Designing a minibinder against a Lapidilactobacillus RNase H type-1 domain-containing protein

The binder covers a patch of largely hydrophobic strands, bordered by loops and by polar helical residues, on an RNase H type-1 domain-containing protein from Lapidilactobacillus. All structures here are modeled, so read every effect on binding as a prediction rather than a measurement.

Target sequence, possibly one domain of the protein: MIWLTTDAAVDAKKRLAGIGFIIHNTNRSIDHRVARQISYQDNHHAEFMAVLAAVEMLVTNYPAVAQETVILQTDSQIVQDSLEKRYAKHYQVETDQILRLTDQLSLFLIQLISDRTNHAAHQLARQAIYG

Starting binder, 73 residues: MTPAERARRERDEIFRRAMALAAKYPEDPELAREIERVRRRAEGGMSVGRFQSLIIGAIQSSSERRLAAERAQ

Folding the sequences together gives this model.
């Protein structure tokens, strides 16, 4: 069982965007934490990019994961809705990029979590833009 | 296609893949039973998000049962 916990942070005044994500398995033999600055667009775009980056790292670095159950934990309703419906009015390109990867997985599930419970991924995203 | 029909198709695909996972763990027959209970509960209508949350819970409970069984040896 593989967990992807993702979040993003933006500073519109400074035009900064950051993503944070955690990849772990149940016994923590995988426990990978990433903070990465990205190009600024808007907060929703950054949320999609956090998911894309997490899934890209998963499939690239852990090629056996196609047989694992993968759970995405996000606090973004628009990410959950877009991936479930395979449609996003303003974020279709990002949605398609994610789906192209997650369609390769044996079982990919999405869990909507509160922003309060997503503290670790949020801190990583803030570290990416504030140091 | 109606939103209800689309949701049912999405739940059916998730169910099929979750049952394939359950077949990998014959030592825990409760997993398949829990997934089947979730599917039956969804027959009255259920959002895809809610369905996924219940399937995740079943898979987590199975993982915990298997881990506890290993530790008891």
């Amino acid at each position: 069982m593989i967990w992807l916990t993702t979040d993003a942070a933006v500073d519109a005044k400074k035009r900064l965007a950051g993503i944070g994500f955690i990849i772990h398995n149940t016994n923590r033999s995988i426990d990978h934490r990433v903070a990465r600055q990205i190009s600024y667009q808007d907060n929703h775009h950054a949320e999609f990019m956090a998911v894309l980056a997490a899934v890209e790292m998963l499939v690239t670095n852990y090629p056996a994961v196609a047989q694992e159950t993968v759970i995405l934990q996000t606090d973004s309703q628009i990410v959950q809705d877009s991936l479930e419906k395979r449609y996003a009015k303003h974020y279709q390109v990002e949605t398609d990029q994610i789906l192209r990867l997650t369609d390769q997985l044996s079982l990919f599930l999405i869990q909507l979590i509160s922003d309060r419970t997503n503290h670790a991924a949020h801190q990583l995203a803030r570290q990416a833009i504030y140091g | 296609m109606t939103p209800a029909e689309r949701a049912r198709r999405e739940r059916d695909e998730i169910f099929r893949r979750a049952m394939a996972l359950a077949a990998k763990y014959p030592e825990d027959p409760e997993l398949a039973r829990e997934i089947e209970r979730v599917r039956r509960r969804a027959e009255g209508g259920m959002s895809v998000g809610r369905f996924q949350s219940l399937i995740i819970g079943a898979i987590q409970s199975s993982s915990e049962r298997r881990l506890a069984a290993e530790r008891a040896q």

In the starting design, binder helix 3 makes most of the contact. Its I56 rests on the target's strand residues I71, L109 and Q111, while I59 and Q60 meet target M1, with Q60 also reaching W3. Binder V48 lies against target E84, and Q52 hydrogen-bonds to E84 and the backbone of I110. From binder helix 1, R17 and K24 hydrogen-bond to the target's loop backbone at L105 and Q67, respectively. Each step mutates the current lead, the best binder so far, and is compared with it.

1. G49R, in helix 3, is strongly disfavored by the calculation. The glycine only grazes target Q80 and E84, and with arginine the binder cannot be placed reliably. A long side chain may be awkward here, but there are no dependable new contacts to show why.

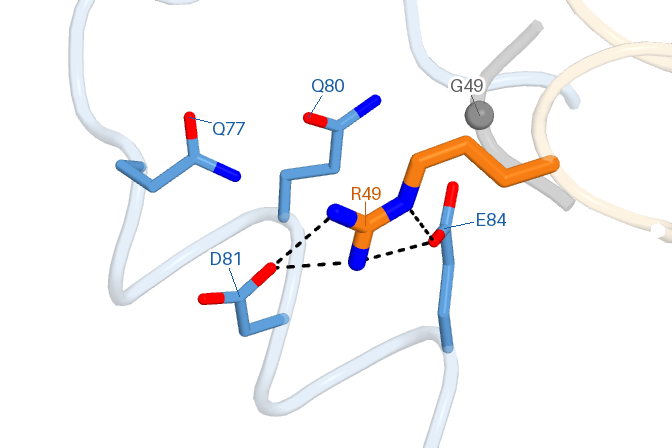
G49R beside target Q80, D81 and E84, with the old side chain in gray, the new one in orange and target residues in blue. In every panel, a dashed line is a polar contact in that particular model; only those that persist from model to model count as bonds in the text.

2. For A18M, in helix 1, the predicted effect is strongly negative. Alanine sits just within reach of target L107, whereas the methionine variant yields no trustworthy complex. One inference is that there is little spare room, although the original contact is light.

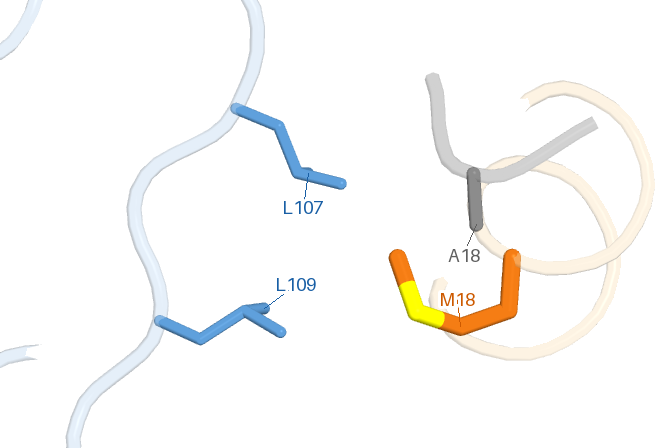
A18M with target L107 and L109.

3. R17D reverses a charge on helix 1 and is heavily disfavored. Arginine donates a hydrogen bond to the backbone of target L105, which the shorter, acidic aspartate cannot do. That may contribute, though the variant's binding mode is too uncertain to inspect.

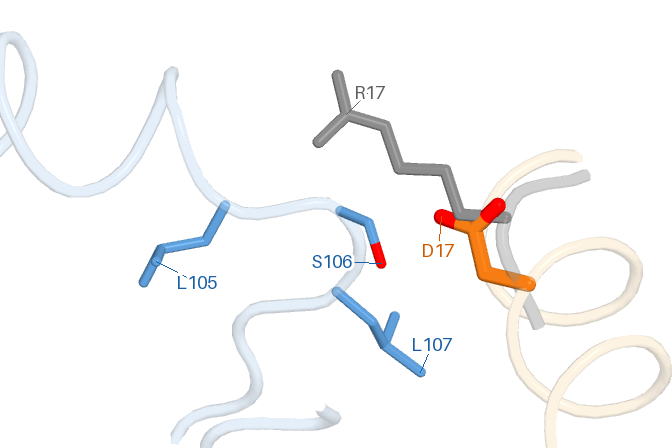
R17D near target L105, S106 and L107.

4. The calculation disfavors I14M, in helix 1. Isoleucine brushes target L107 and L109. Methionine settles against L109, but binder Q60 loses its packing on target M1, suggesting that a local gain comes at a cost elsewhere.

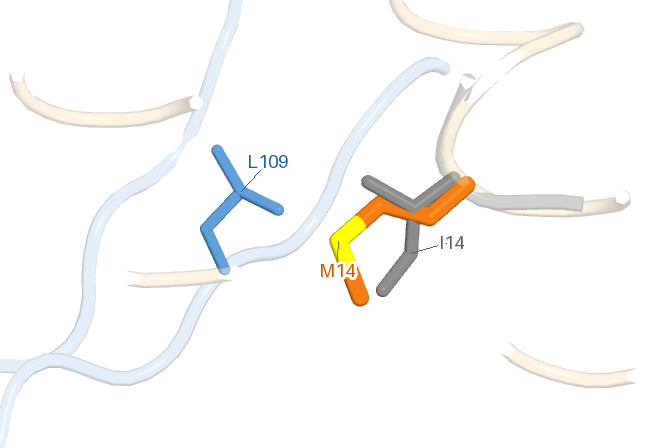
I14M next to target L109.

5. A18L in helix 1 and I55L in helix 3 together have a large negative predicted effect. The original residues lightly touch target L107 and L109, respectively, and the double mutant has no reliable placement. Crowding at position 18 would agree with step 2, but neither mutation is tested alone.

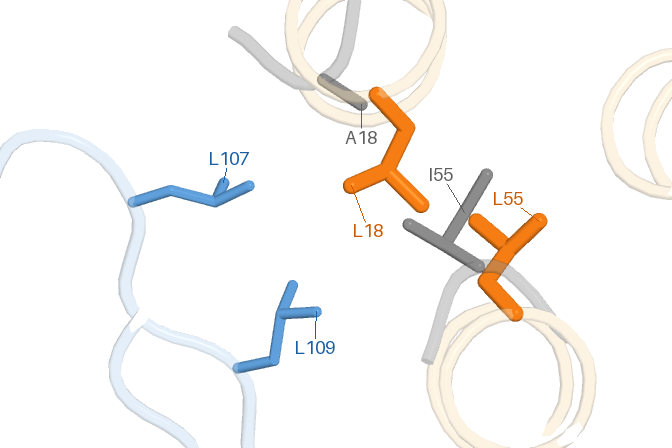
A18L and I55L with target L107 and L109.

6. R17E, in helix 1, is strongly disfavored by the calculation. Glutamate is longer than aspartate but equally unable to donate arginine's hydrogen bond to the target L105 backbone, and again no credible complex emerges. Extra reach does not appear to make an acid acceptable here.

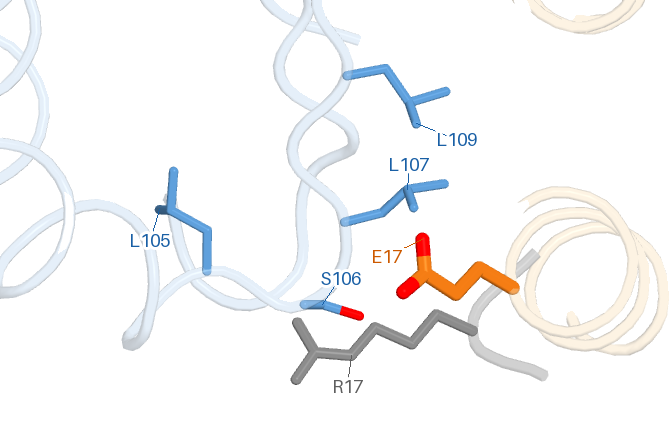
R17E alongside target L105, S106, L107 and L109.

7. The predicted effect of E10Q, in helix 1, is positive. Glutamate makes only marginal contact with target E84 and K85, while glutamine packs against E84 and hydrogen-bonds to its backbone. The amide probably helps by supplying a donor and removing a negative charge near an acidic residue. E10Q is carried forward in the current lead.

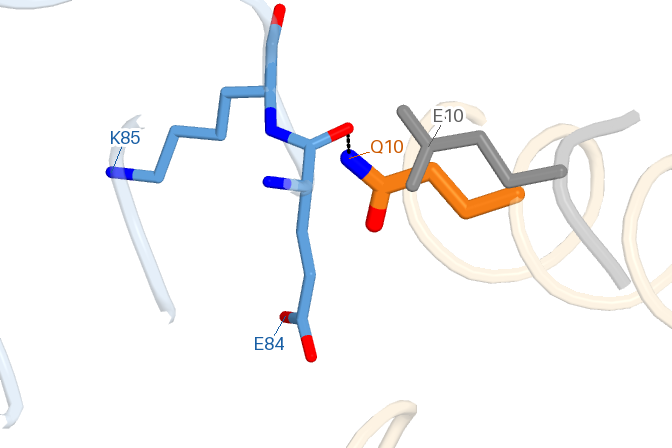
E10Q beside target E84 and K85.

8. G49R, now made in helix 3 with Q10 present, is disfavored. This time the complex can be modeled: where glycine hardly meets the target, arginine hydrogen-bonds to Q80 and lies against Q80 and L112. These added contacts do not explain the result, and glycine stays.

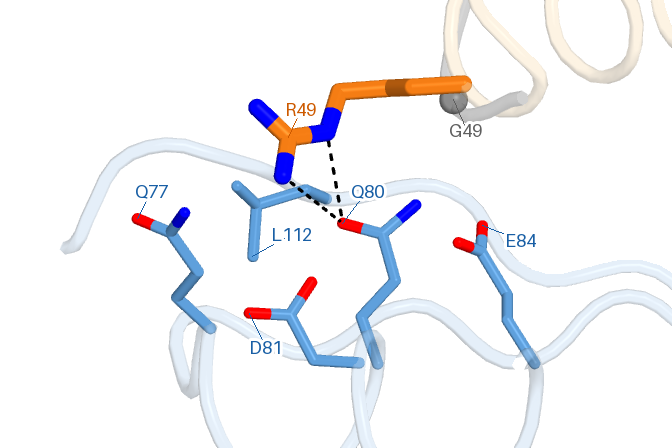
G49R among target Q77, Q80, D81, E84 and L112.

9. K24E, a charge reversal in helix 1, has a negative predicted effect. In the current lead, lysine only skims target Q67, and glutamate finds no lasting partner. Packing also disappears between binder R6 and target K85 and between binder Q10 and target E84, so the mutation may disturb the seating of the whole helix.

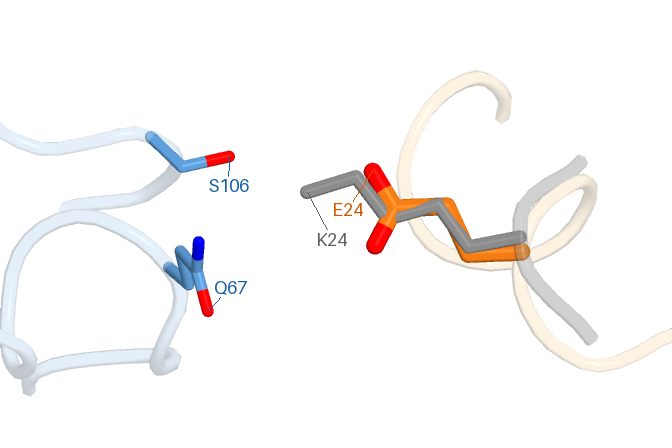
K24E with target Q67 and S106.

10. I59T, in helix 3, is about neutral in the calculation. Isoleucine's contact with target M1 gives way to threonine's with T69, while binder A18 and I55 come to rest on target L107 and L109, respectively. The gains and the loss plausibly cancel, and the current lead keeps isoleucine.

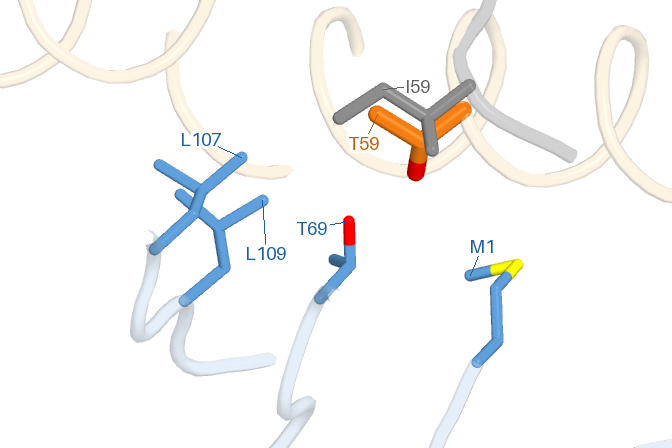
I59T near target M1, T69, L107 and L109.

11. With R41L, in helix 2, the prediction is essentially unchanged. Neither side chain holds a contact with the target, which probably explains the tolerance for such different chemistry. Binder Q10 stops packing against target E84 at no evident cost. The mutation is not kept.

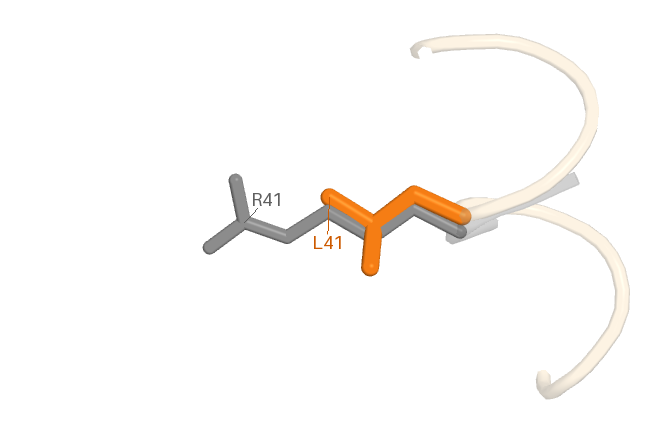
R41L, with no target residue near enough to draw.

12. Q52N shortens a helix 3 side chain, and the calculation disfavors it. Asparagine retains the hydrogen bond to target E84 and the packing with L109, but loses both the packing and the backbone hydrogen bond at I110. Binder I14 gains contact with L109 without making up the difference. Glutamine's extra methylene seems necessary to span the target's helix and strand.

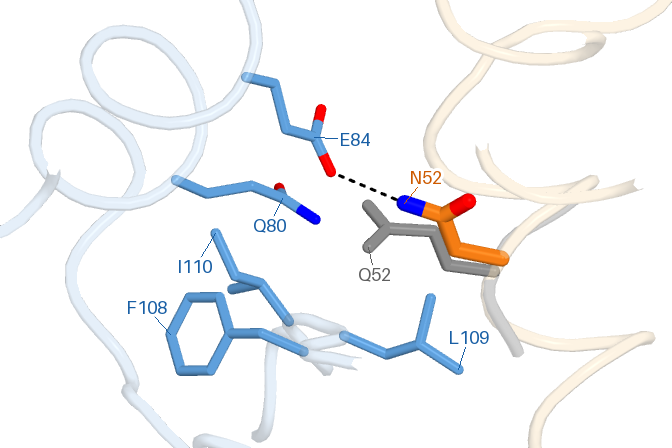
Q52N with target E84, L109 and I110.

13. For R17I, in helix 1, the predicted effect is large and negative. Arginine only grazes target L105, S106 and L107 in the current lead, yet isoleucine leaves the binder without a convincing placement. Such light contacts do not account for the size of the effect, but a hydrophobic replacement fares as poorly as the acids.

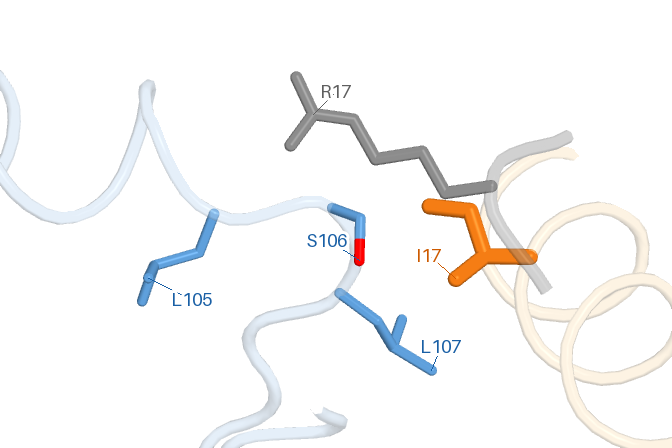
R17I beside target L105, S106 and L107.

14. Q52L, in helix 3, is strongly disfavored. Leucine contacts target L109 and Q111 but cannot form glutamine's hydrogen bonds to E84 and the I110 backbone. The binder shifts: its R17 bonds to the target F108 backbone and its I56 reaches W3, while its R6 and Q10 let go of K85 and E84. Together with step 12, this suggests that Q52 sets the binder's alignment.

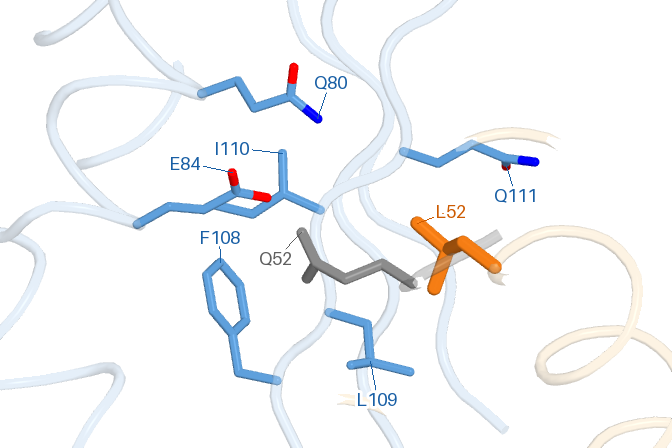
Q52L among target E84, F108, L109, I110 and Q111.

15. The calculation heavily disfavors V48R, in helix 3. Arginine replaces valine's packing against target E84 with a salt bridge, and binder I14, R17 and S63 gain contacts elsewhere. However, binder Q10 and Q52 both lose their hydrogen bonds to E84, and Q10 loses its packing too. The new charge pair apparently displaces a more valuable arrangement.

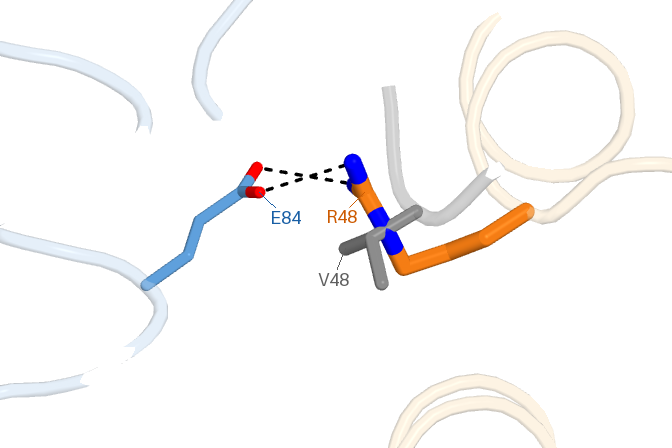
V48R next to target E84.

16. A18W in helix 1, combined with S53N in helix 3, has a strongly negative predicted effect. Beforehand, alanine lightly touches target L107 and serine has no stable contact; afterward, the complex cannot be modeled with confidence. Bulk at position 18 is again a plausible cause, though the share due to S53N is unknown.

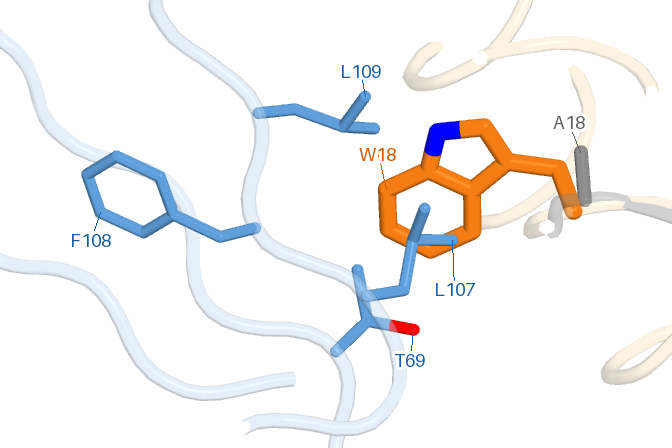
A18W, with the variant overlaid on the earlier design's pose, near target T69, L107, F108 and L109.

17. L21Q, in helix 1, is strongly favored by the calculation. Leucine scarcely reaches target T69 and L107, whereas glutamine hydrogen-bonds to T69 and the Q67 backbone and packs against L107. An amide likely suits this boundary between polar loop and hydrophobic strand. Binder K24 also bonds to the Q67 backbone, and binder I14 and I56 gain packing with target L109 and W3, although binder R6 and Q10 lose theirs with K85 and E84. L21Q joins E10Q in the current lead.

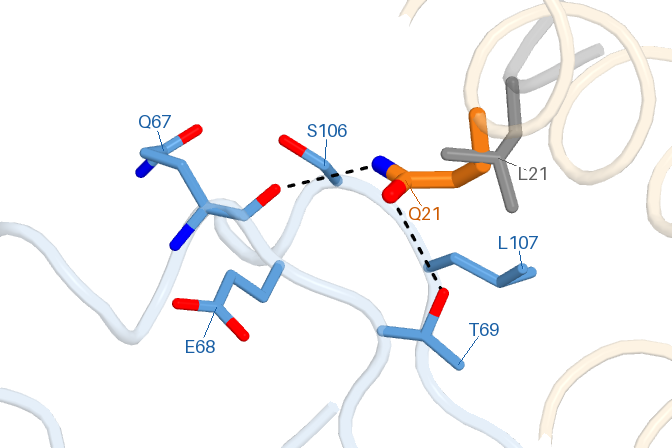
L21Q with target Q67, T69 and L107.

18. S53K and I56H, both in helix 3, produce a large negative predicted effect. Serine's faint contact with target Q111 vanishes with lysine. Isoleucine covers target W3, I71, L109 and Q111, of which histidine keeps only I71. Binder R17 and Q21 gain contacts around target D103 and S106, but binder I14, Q52 and Q60 lose theirs with L109, E84 and W3, respectively. A polar ring probably fits this hydrophobic patch poorly, though the two mutations cannot be separated.

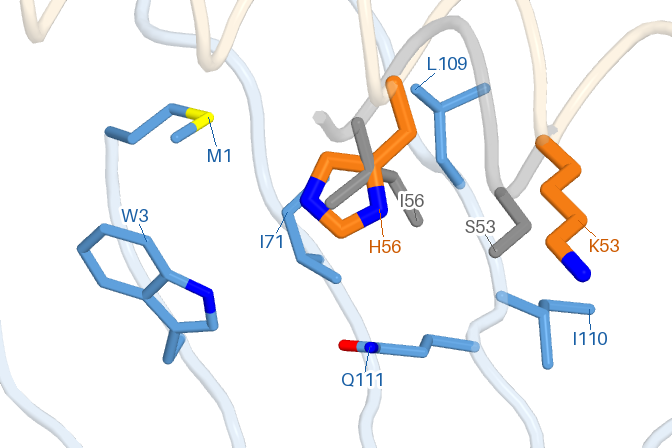
S53K and I56H near target W3, I71, L109 and Q111.

19. The calculation favors I59F with S63E, both in helix 3. Phenylalanine keeps isoleucine's contacts with target M1 and T69 and extends to L107. Glutamate preserves serine's hydrogen bond to target T26, adds one to the M1 backbone and packs against both residues. Binder K24 gains a bond to target S106, while binder I14 and L67 lose packing with target L109 and N27. The larger side chains seem to cover these loops more fully, but neither can be credited alone. Both are kept.

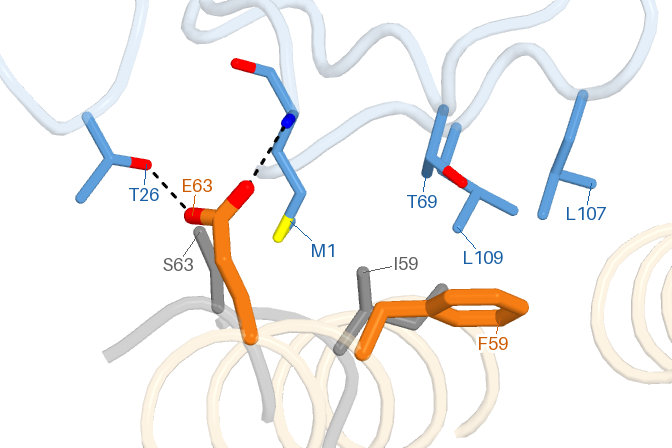
I59F and S63E with target M1, T26, T69 and L107.

The best design overall carries E10Q, L21Q, I59F and S63E. It is strongly favored over the start by the calculation, and its interface is predicted with confidence.

Final binder sequence: MTPAERARRQRDEIFRRAMAQAAKYPEDPELAREIERVRRRAEGGMSVGRFQSLIIGAFQSSEERRLAAERAQ

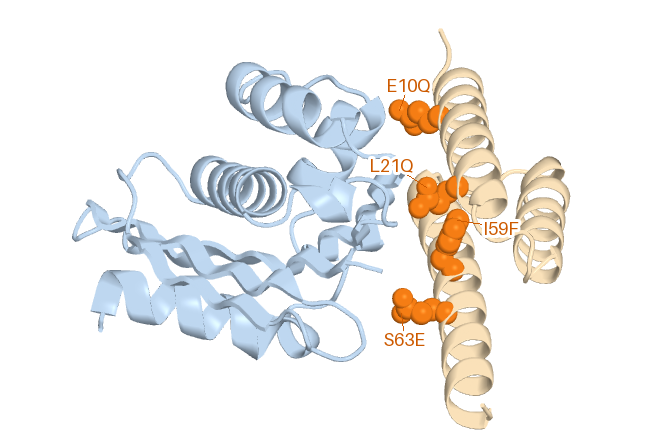
The whole final complex, with the target in pale blue, the binder in pale orange and side chains that differ from the start as orange spheres.

Against this target, the predictions favor a hydrophobic center surrounded by well-placed hydrogen bonds. Binder I55 and I56 cover the strands around target L109, and Q60 lies against target M1 and W3. An aromatic residue at binder position 59 and glutamate at 63 are favored as a pair beside the target's M1, T26 and T69 loops. Glutamine is preferred at binder position 10 for the target E84 backbone, at 21 for Q67 and T69, and at 52 to bridge E84 and the I110 backbone, where both length and polarity appear to matter.

The predictions also favor keeping binder I14, the basic R17 and K24, the small A18 and G49, and the compact V48. They argue against acids at 17 or 24, isoleucine at 17, bulk at 18, arginine at 48 or 49, and lysine at 53 combined with histidine at 56. A new contact, even a salt bridge, is best weighed against the contacts it displaces.